# Reshaping a nanobody's loops against nitrile hydratase

An arginine in a loop of nitrile hydratase offered a binder two kinds of chemistry: a hydrocarbon stem to lean on and a positively charged tip. Aromatic side chains, leucines, aspartates and a strand's backbone made up much of the remaining site.

Target sequence: MTPRWQNWNGSGSSVAESETARYRPGDRVRIRVGTPPTHFRTPEYIQGKEGRIDFLYGAFKNPESLAYGGGGLPAQPLYRVEFDQTELWQDYSGPDTDTLLIDIYQHWLESI

Starting nanobody sequence: QVQLQESGGGLVQPGGSLRLSCAASGFTFSIYTMSWVRQAPGEGREWVSRIHGIDNETYYADSVKGRFTIARDNVKNTLYLLMDSLKSDDTAVYYCARSFGIVSHVKAMDYWGQGTQVTVSS

Predicted structure:
Amino acid sequence: MTPRWQNWNGSGSSVAESETARYRPGDRVRIRVGTPPTHFRTPEYIQGKEGRIDFLYGAFKNPESLAYGGGGLPAQPLYRVEFDQTELWQDYSGPDTDTLLIDIYQHWLESI
Amino acid sequence: QVQLQESGGGLVQPGGSLRLSCAASGFTFSIYTMSWVRQAPGEGREWVSRIHGIDNETYYADSVKGRFTIARDNVKNTLYLLMDSLKSDDTAVYYCARSFGIVSHVKAMDYWGQGTQVTVSS
Repeated sequence: MTPRWQNWNGSGSSVAESETARYRPGDRVRIRVGTPPTHFRTPEYIQGKEGRIDFLYGAFKNPESLAYGGGGLPAQPLYRVEFDQTELWQDYSGPDTDTLLIDIYQHWLESI
Repeated sequence: QVQLQESGGGLVQPGGSLRLSCAASGFTFSIYTMSWVRQAPGEGREWVSRIHGIDNETYYADSVKGRFTIARDNVKNTLYLLMDSLKSDDTAVYYCARSFGIVSHVKAMDYWGQGTQVTVSS
């Protein structure tokens, strides 16, 4: 099913140049391990870790494409992914109100 | 190359106001979460505020809520912190920092500016 965000621009060309969302809230995912280019992001501290899809923002221009002078197309689904801070930081002692919800593009995610 | 440069710090009396700026370059500013973090003399870094790049949602540490306002200008690639009702406890070096979402933990920030000094004299 095509998410609502696929038609936000009102142009058929922008809608037609978006990758289809593969994940839904509640899905568990693993973050790819690698050396991605510096202009778009999977932070090193979450690579290889498991998280849970919290929210789908929609599709946004691909920062890898933009970094190499491209137009950012096809747009990539962008997710808010929740991580357990005790799993990430050995000495985590922060308050319960601290959140670690990371924005992660679909191509950095793998199914478990 | 990612660069963040703060400015606008200075000496101010209690109850005064100040506006900090952070000029960003070398990355697609509009899609990243930006934060202000401060470090008082002899203390660790304390997260102050964030603004999410995707939906511009803002969040504040309890110590500054109602007094500070975070804002961004995605055309000028500039982050701001409007500080009102300043107190001596607000004296610190203020840093802007980049992150990847809704995060308040300093360990989750991958690029930092050099900092700007704010001094609230009593």

All structures were computed, and each effect on binding was a model's judgment of the interface, not a measurement. Residues are numbered sequentially along each chain, not by an antibody scheme. Each trial was compared with the parent, the best design up to that point.

## Trial 1: K107R and A108G

In the binder's CDR3 loop, Lys107 lay against target Trp89 and formed a salt bridge with Asp91. Neighboring Ala108 touched target Tyr45 and hydrogen-bonded to it through the backbone. With both substitutions, the modelled complex seemed far more loosely bound.

No reliable pose emerged. Arginine preserved the charge, but glycine removed a methyl group and added flexibility, which may have unsettled the loop.

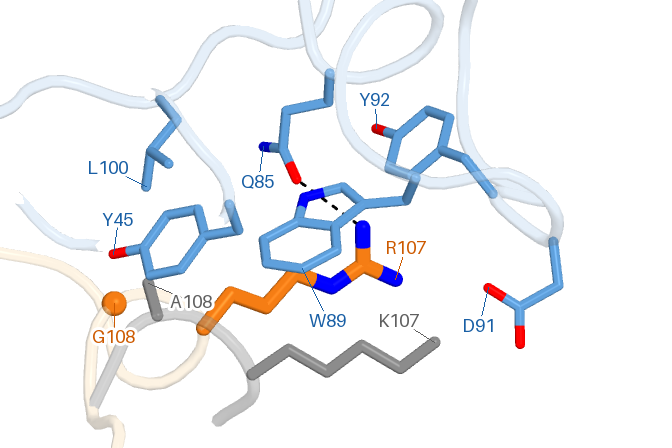
K107R and A108G near target Tyr45, Trp89 and Asp91, with old side chains gray, new ones orange and target residues blue. Each close-up shows one of several predicted models, with close polar atoms joined by dashes; the discussion ignores those that don't recur across predictions.

## Trial 2: Y32F and I54V

Tyr32 in the binder's CDR1 leaned on target Arg41, while Ile54 in CDR2 met target Tyr57, Phe60 and Leu78. With this pair, predicted binding suffered badly.

The nanobody could not be placed with confidence. Both substitutions were conservative, removing a hydroxyl and a single carbon respectively, and this trial could not separate their effects.

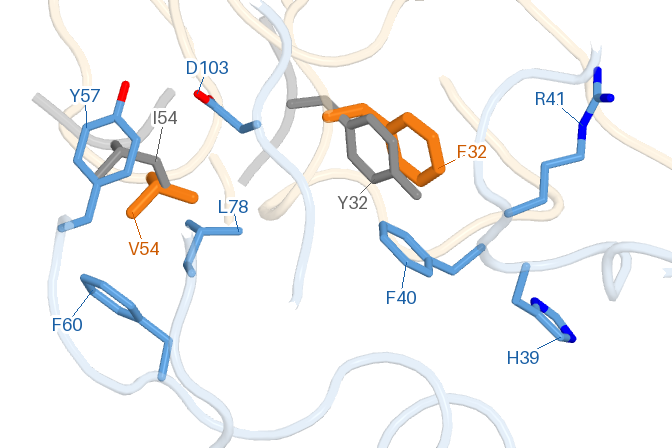
Y32F and I54V near target Arg41, Tyr57, Phe60 and Leu78.

## Trial 3: F100P, K107R and A108G

The first trial's pair was joined by a substitution at binder Phe100, which rested on target Arg41 and Pro43 and bonded backbone to backbone with Asp103. Predicted affinity afterward was greatly reduced.

The pose was uncertain. Losing the aromatic ring may have hurt, but the other two substitutions had already fared poorly with it present.

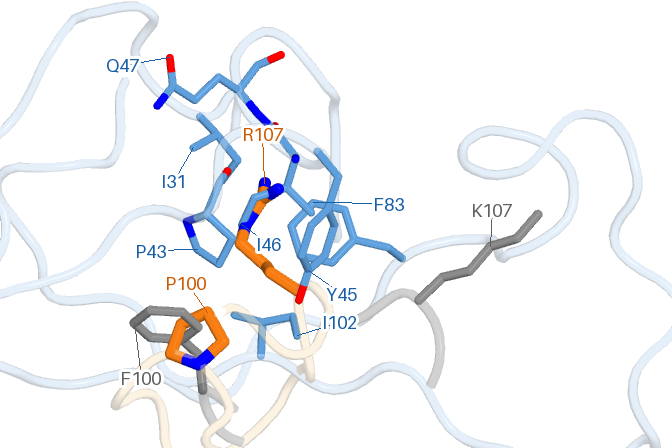
K107R and F100P overlaid on the parent's pose, near target Pro43, Tyr45 and Ile102.

## Trial 4: I54V

This trial shortened only binder Ile54, beside target Tyr57, Phe60 and Leu78. Binding dropped steeply, according to the model.

No dependable contacts could be read. In this parent, the interface perhaps relied on isoleucine's reach across the hydrophobic patch.

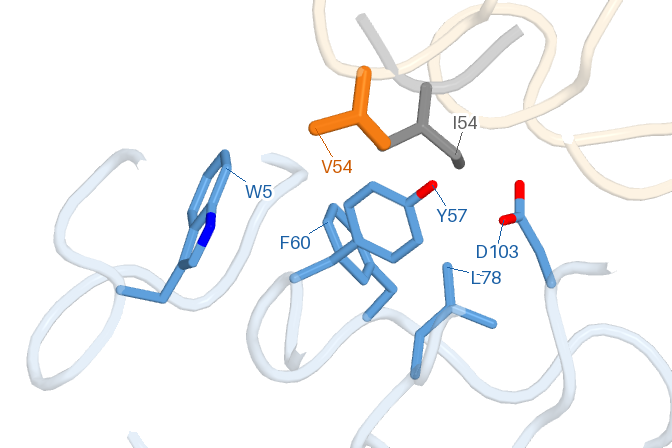
I54V beside target Tyr57, Phe60 and Leu78.

## Trial 5: T28I and I54L

Binder Thr28 in CDR1 only grazed target Leu66, and binder Ile54 occupied the patch around target Tyr57. The outcome was a predicted loss of binding.

The placement was again unclear. Leucine matches isoleucine in size but branches differently, so shape may have mattered at position 54, although the pairing left the cause open.

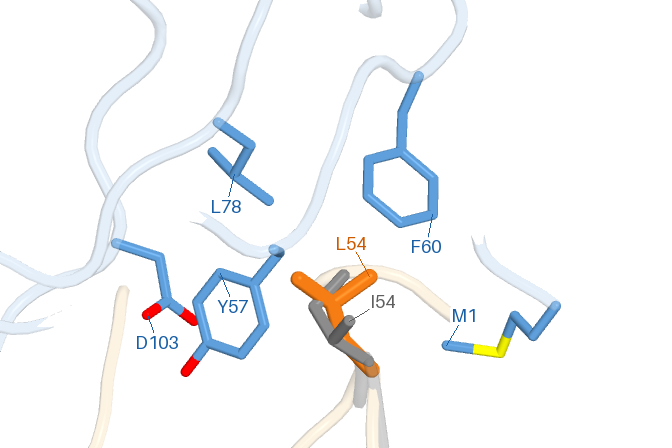
I54L beside target Tyr57, Phe60 and Leu78.

## Trial 6: R50G and D110P

Neither binder Arg50 in CDR2 nor Asp110 in CDR3 touched the target consistently. With both replaced, the computed complex seemed much more loosely bound.

No trustworthy pose resulted, and direct contacts did not explain the loss. Glycine loosens a backbone and proline restricts it, so either might have altered how the loops were held.

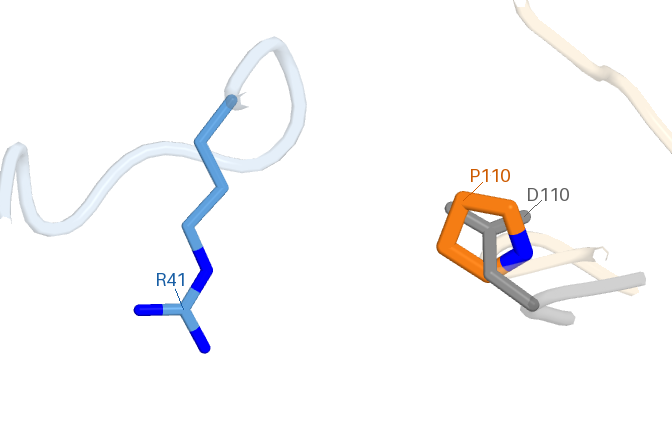
D110P near target Arg41.

## Trial 7: I54V, N56G and K107R

Binder Ile54 met the target's Tyr57 patch, and binder Lys107 met target Trp89 and Asp91. Asn56 in CDR2 had no regular partner. With these three substitutions, predicted binding suffered severely.

The complex was not confidently resolved. I54V alone had been similarly costly in this parent, so little could be learned about its companions.

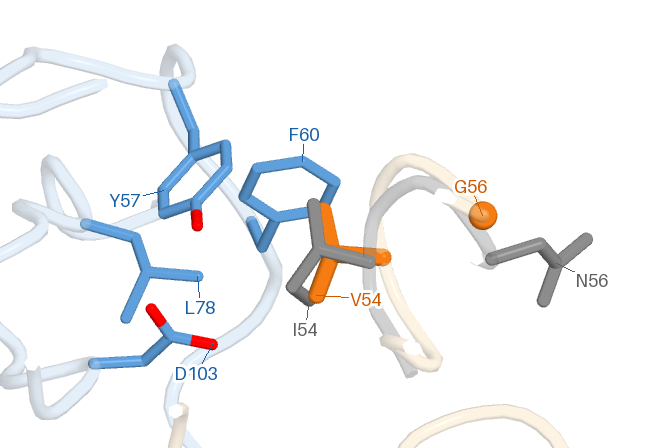
I54V and N56G near target Tyr57, Phe60 and Leu78.

## Trial 8: G53S and H105Y

Binder Gly53 in CDR2 made no lasting contact, while His105 in CDR3 rested on target Tyr92. Predicted affinity after these substitutions was greatly improved, and both were carried forward.

The new Tyr105 touched both Trp89 and Tyr92 of the target, and binder Ser53 brushed target Arg41 and Asp103. Binder Ala108 also gained contact with target Leu100. A larger ring spanning two aromatic partners plausibly anchored CDR3, though serine may have contributed by steadying CDR2.

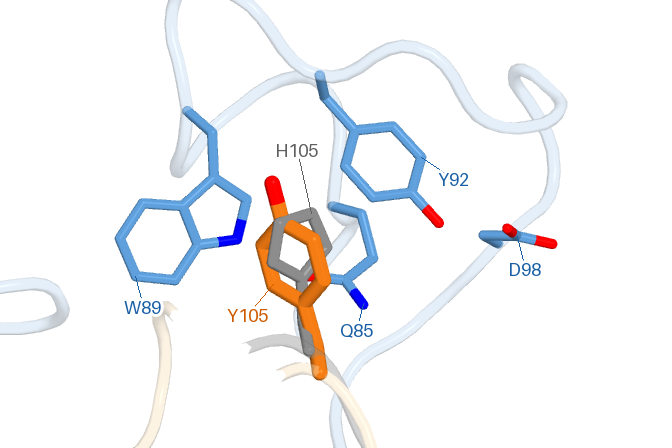
H105Y beside target Trp89 and Tyr92.

## Trial 9: I31T, K107Y and A108T

Binder Ile31 in CDR1 touched target Pro63 and Arg41, with a backbone hydrogen bond to the latter. Binder Lys107 still met target Trp89 and Asp91, and binder Ala108 lay against target Tyr45 and Leu100. When the three were replaced, modelled binding dropped sharply.

No convincing pose remained. A lost salt bridge, added polarity at position 31 or crowding at 108 could each have contributed.

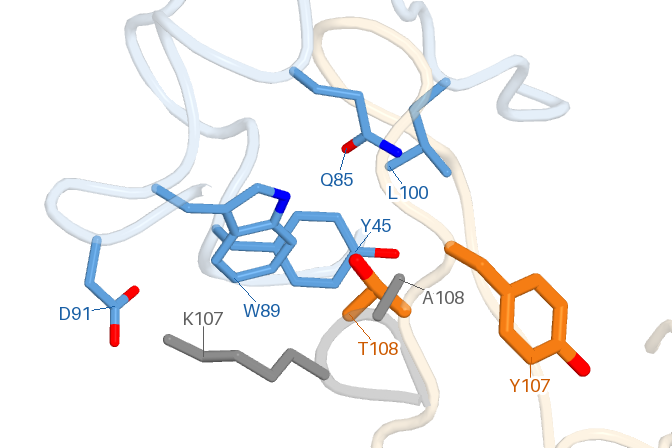
A108T and K107Y overlaid on the parent's pose, near target Tyr45, Trp89 and Asp91.

## Trial 10: S53G, S99T and Y105H

Binder Ser53 skimmed target Arg41 and Asp103, binder Tyr105 spanned target Trp89 and Tyr92, and Ser99 in CDR3 had no stable contact. The outcome was a large predicted loss of binding.

The pose became unreliable. Undoing both substitutions from trial 8 was the simplest explanation, with the effect of S99T unknown.

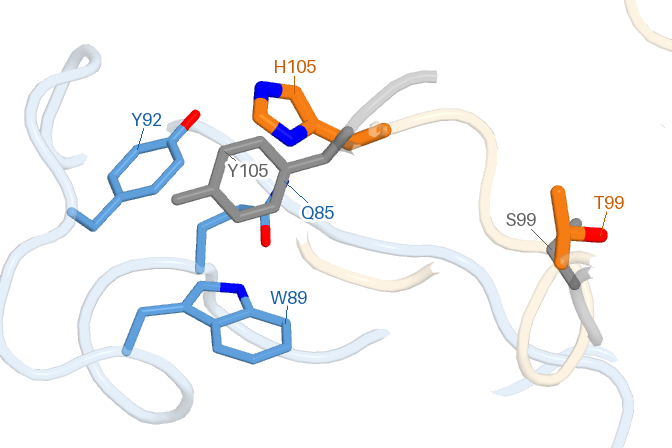
Y105H and S99T overlaid on the parent's pose, near target Gln85, Trp89 and Tyr92.

## Trial 11: T28I

Binder Thr28 scarcely reached Leu66, on a target helix. With T28I, the modelled complex seemed more tightly bound, and this variant became the parent.

Ile28 now settled against that leucine. Exchanging a hydroxyl for more hydrocarbon probably turned a glancing touch into useful hydrophobic packing. It also suggested that I54L had been the burden in trial 5, although the parents differed.

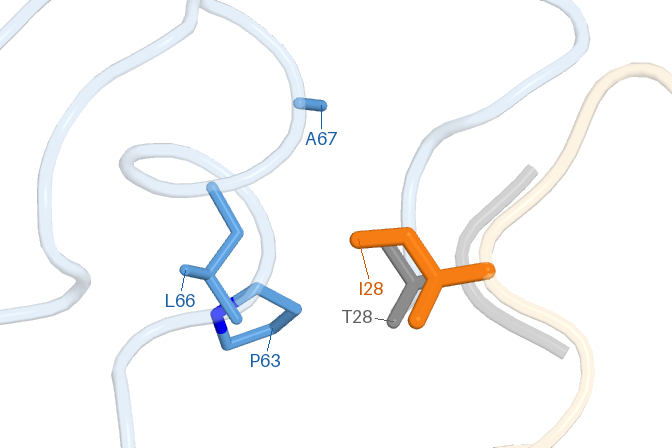
T28I beside target Pro63, Leu66 and Ala67.

## Trial 12: I54V, I102L and K107R

Binder Ile54 now touched target Tyr57 and Leu78. Binder Ile102 in CDR3 lay on target Arg80 and Leu101, sharing a backbone hydrogen bond with the latter, and binder Lys107 engaged target Trp89 and Asp91. With this combination, predicted binding improved, and all three substitutions were kept.

Leu102 and Arg107 retained their predecessors' partners, while Val54 kept only target Tyr57, so the contacts did not explain the gain. I54V had been damaging in the starting design. Perhaps better anchoring elsewhere made it tolerable, or its companions compensated.

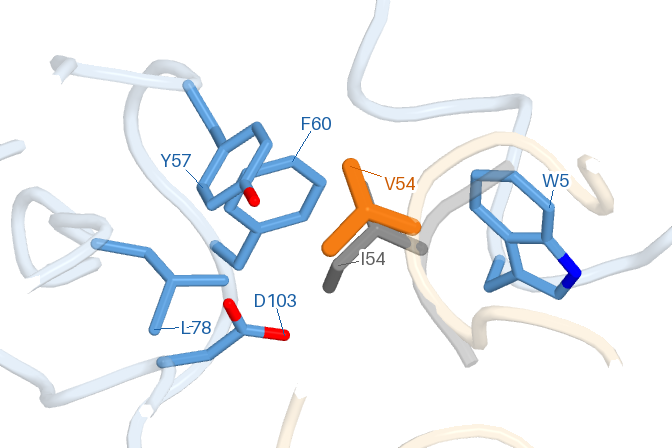
I54V near target Tyr57, Phe60 and Leu78.

## Trial 13: N56T, G101L and R107Q

Binder Asn56 lacked a steady partner, Gly101 in CDR3 lightly touched target Leu101 and Asp103, and binder Arg107 met target Trp89 and Asp91. Computed affinity after these substitutions was much reduced.

No pose could be trusted. Leucine may have crowded the spot where CDR3 ran along the target strand, and neutral glutamine could not preserve the salt bridge.

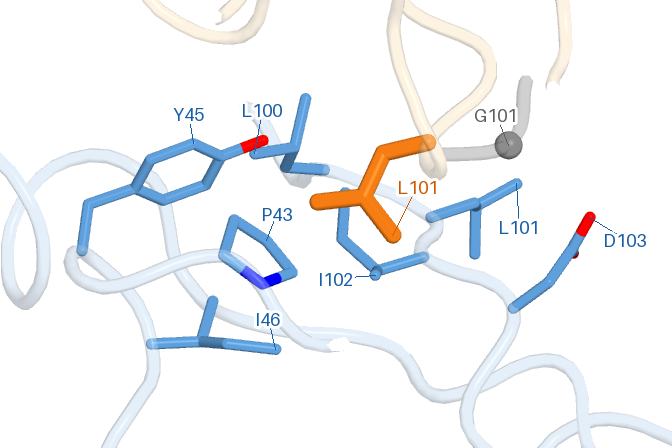
G101L overlaid on the parent's pose, near target Leu101, Ile102 and Asp103.

## Trial 14: L102V

Binder Leu102 contacted target Arg80 and Leu101 and hydrogen-bonded to the latter's backbone. When valine was tried, binding dropped in the model.

Val102 still touched target Leu101 but lost both Arg80 and the hydrogen bond. Since isoleucine and leucine had each kept these, insufficient length was a likelier cause than branching.

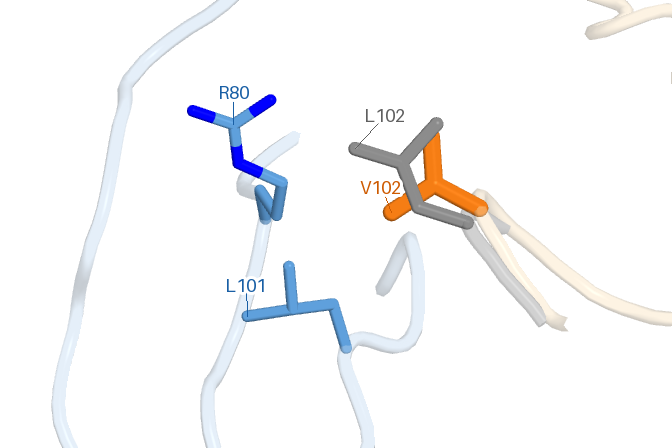
L102V beside target Arg80 and Leu101.

## Trial 15: S53Y and V103M

Binder Ser53 grazed target Arg41 and Asp103, while Val103 in CDR3 sat on target Leu100. The outcome was a computed loss of binding.

The new Tyr53 hydrogen-bonded to target Arg41 and Asp103 and reached Leu78. Binder Met103 touched target Leu100 and Ile102, and binder Tyr105 gained target Gln85. However, binder Ile31 stopped packing against target Arg41, and binder Phe100 lost target Ile102. The bulkier side chains may have displaced contacts worth more than those they added.

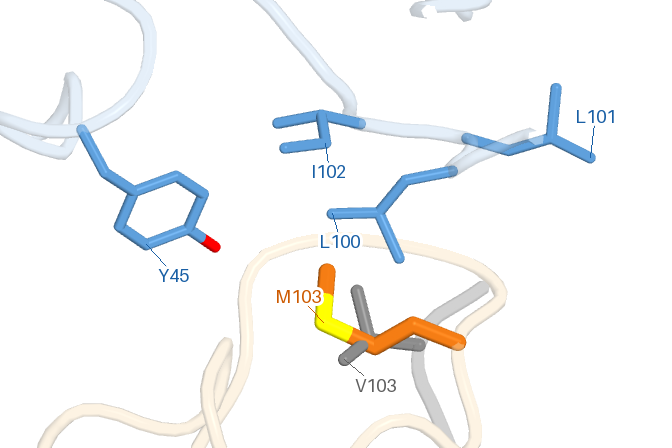
V103M near target Tyr45, Leu100 and Ile102.

## Trial 16: F100P

Binder Phe100 nestled against target Arg41, Pro43 and Ile102, its backbone bonded to Asp103. With F100P, the predicted complex seemed far more loosely bound.

Proline kept those partners except Arg41, but the pose shifted. Binder Ile31 and Tyr32 also lost their hold on that arginine, while binder Val54 met target Trp8. The phenyl ring had probably helped seat both CDR1 and CDR3 around target Arg41.

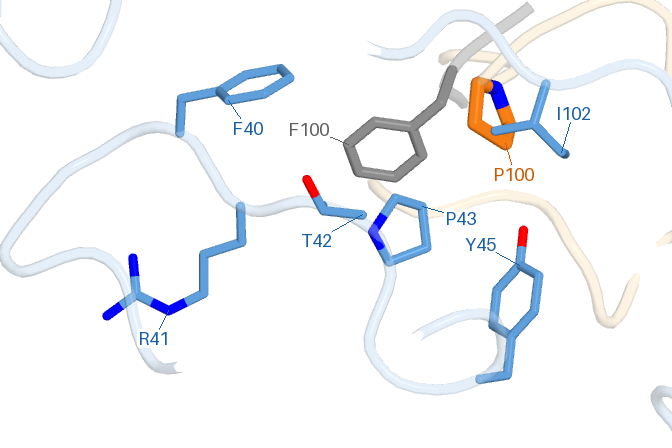
F100P near target Arg41, Pro43 and Ile102.

## Trial 17: V54I, S99A and F100L

Binder Val54 touched target Tyr57, binder Ser99 had no consistent partner, and binder Phe100 met target Arg41, Pro43, Ile102 and Asp103. With these substitutions, predicted binding suffered heavily.

The model found no secure placement. Leucine's lack of a broad, flat face was a plausible cause, consistent with trial 16, though it was not tested alone.

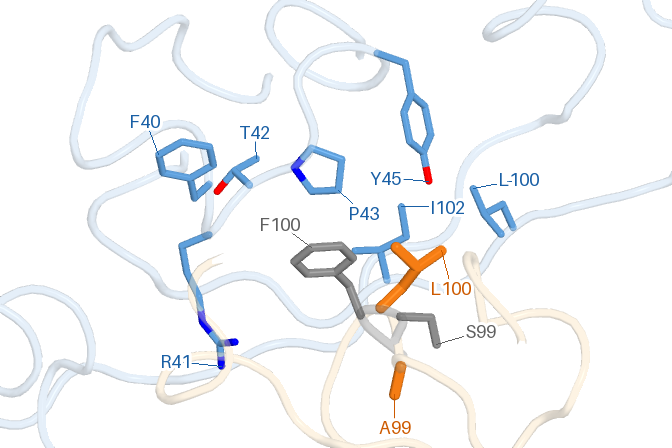
F100L and S99A near target Arg41, Pro43 and Ile102.

## Trial 18: I31F

Binder Ile31 leaned on target Arg41 and Pro63, with a backbone hydrogen bond to the arginine. Predicted affinity after I31F was essentially unchanged, and the parent was retained.

Phe31 kept the hydrogen bond and target Pro63, but traded packing against Arg41 for Leu66. The exchange apparently balanced out.

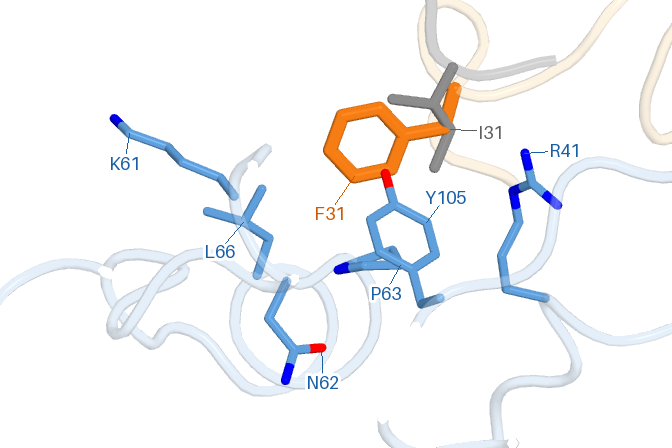
I31F near target Arg41, Pro63 and Leu66.

## The resulting design

The best design came from trial 12 and carried T28I, G53S, I54V, I102L, H105Y and K107R. Its interface was confidently modelled, and its predicted binding was far better than the starting nanobody's.

Final sequence: QVQLQESGGGLVQPGGSLRLSCAASGFIFSIYTMSWVRQAPGEGREWVSRIHSVDNETYYADSVKGRFTIARDNVKNTLYLLMDSLKSDDTAVYYCARSFGLVSYVRAMDYWGQGTQVTVSS

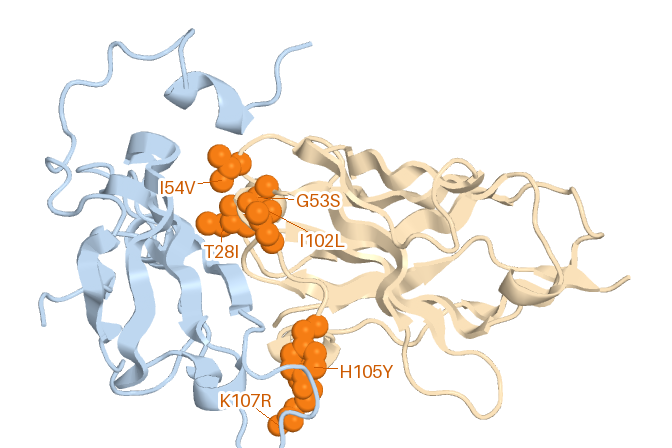
The whole final complex, with the target pale blue, the binder pale orange and side chains that differ from the start as orange spheres.

## What this target wants from a binder

The predictions favored an interface carried by CDR3, with binder positions 100 and 102 bonded backbone to backbone to the target strand. They preferred phenylalanine at 100, against target Arg41 and Pro43, and a hydrophobic side chain longer than valine at 102, reaching target Arg80. The better designs combined Ser53 with Tyr105, which spanned target Trp89 and Tyr92. They also kept a positive charge at 107 for target Asp91, and small residues at 101 and 108, although these preferences came from combined substitutions.

In CDR1, the predictions favored isoleucine at 28 against target Leu66 and accepted isoleucine or phenylalanine at 31. In CDR2, His52 retained its contacts with target Tyr57 and Asp103, while the choice between isoleucine and valine at 54 depended on the rest of the design.

The predictions argued against replacing binder Phe100 or shortening position 102. Less directly, they disfavored neutralizing 107, pairing glycine at 50 with proline at 110, and adding bulk that disturbed the packing around target Arg41.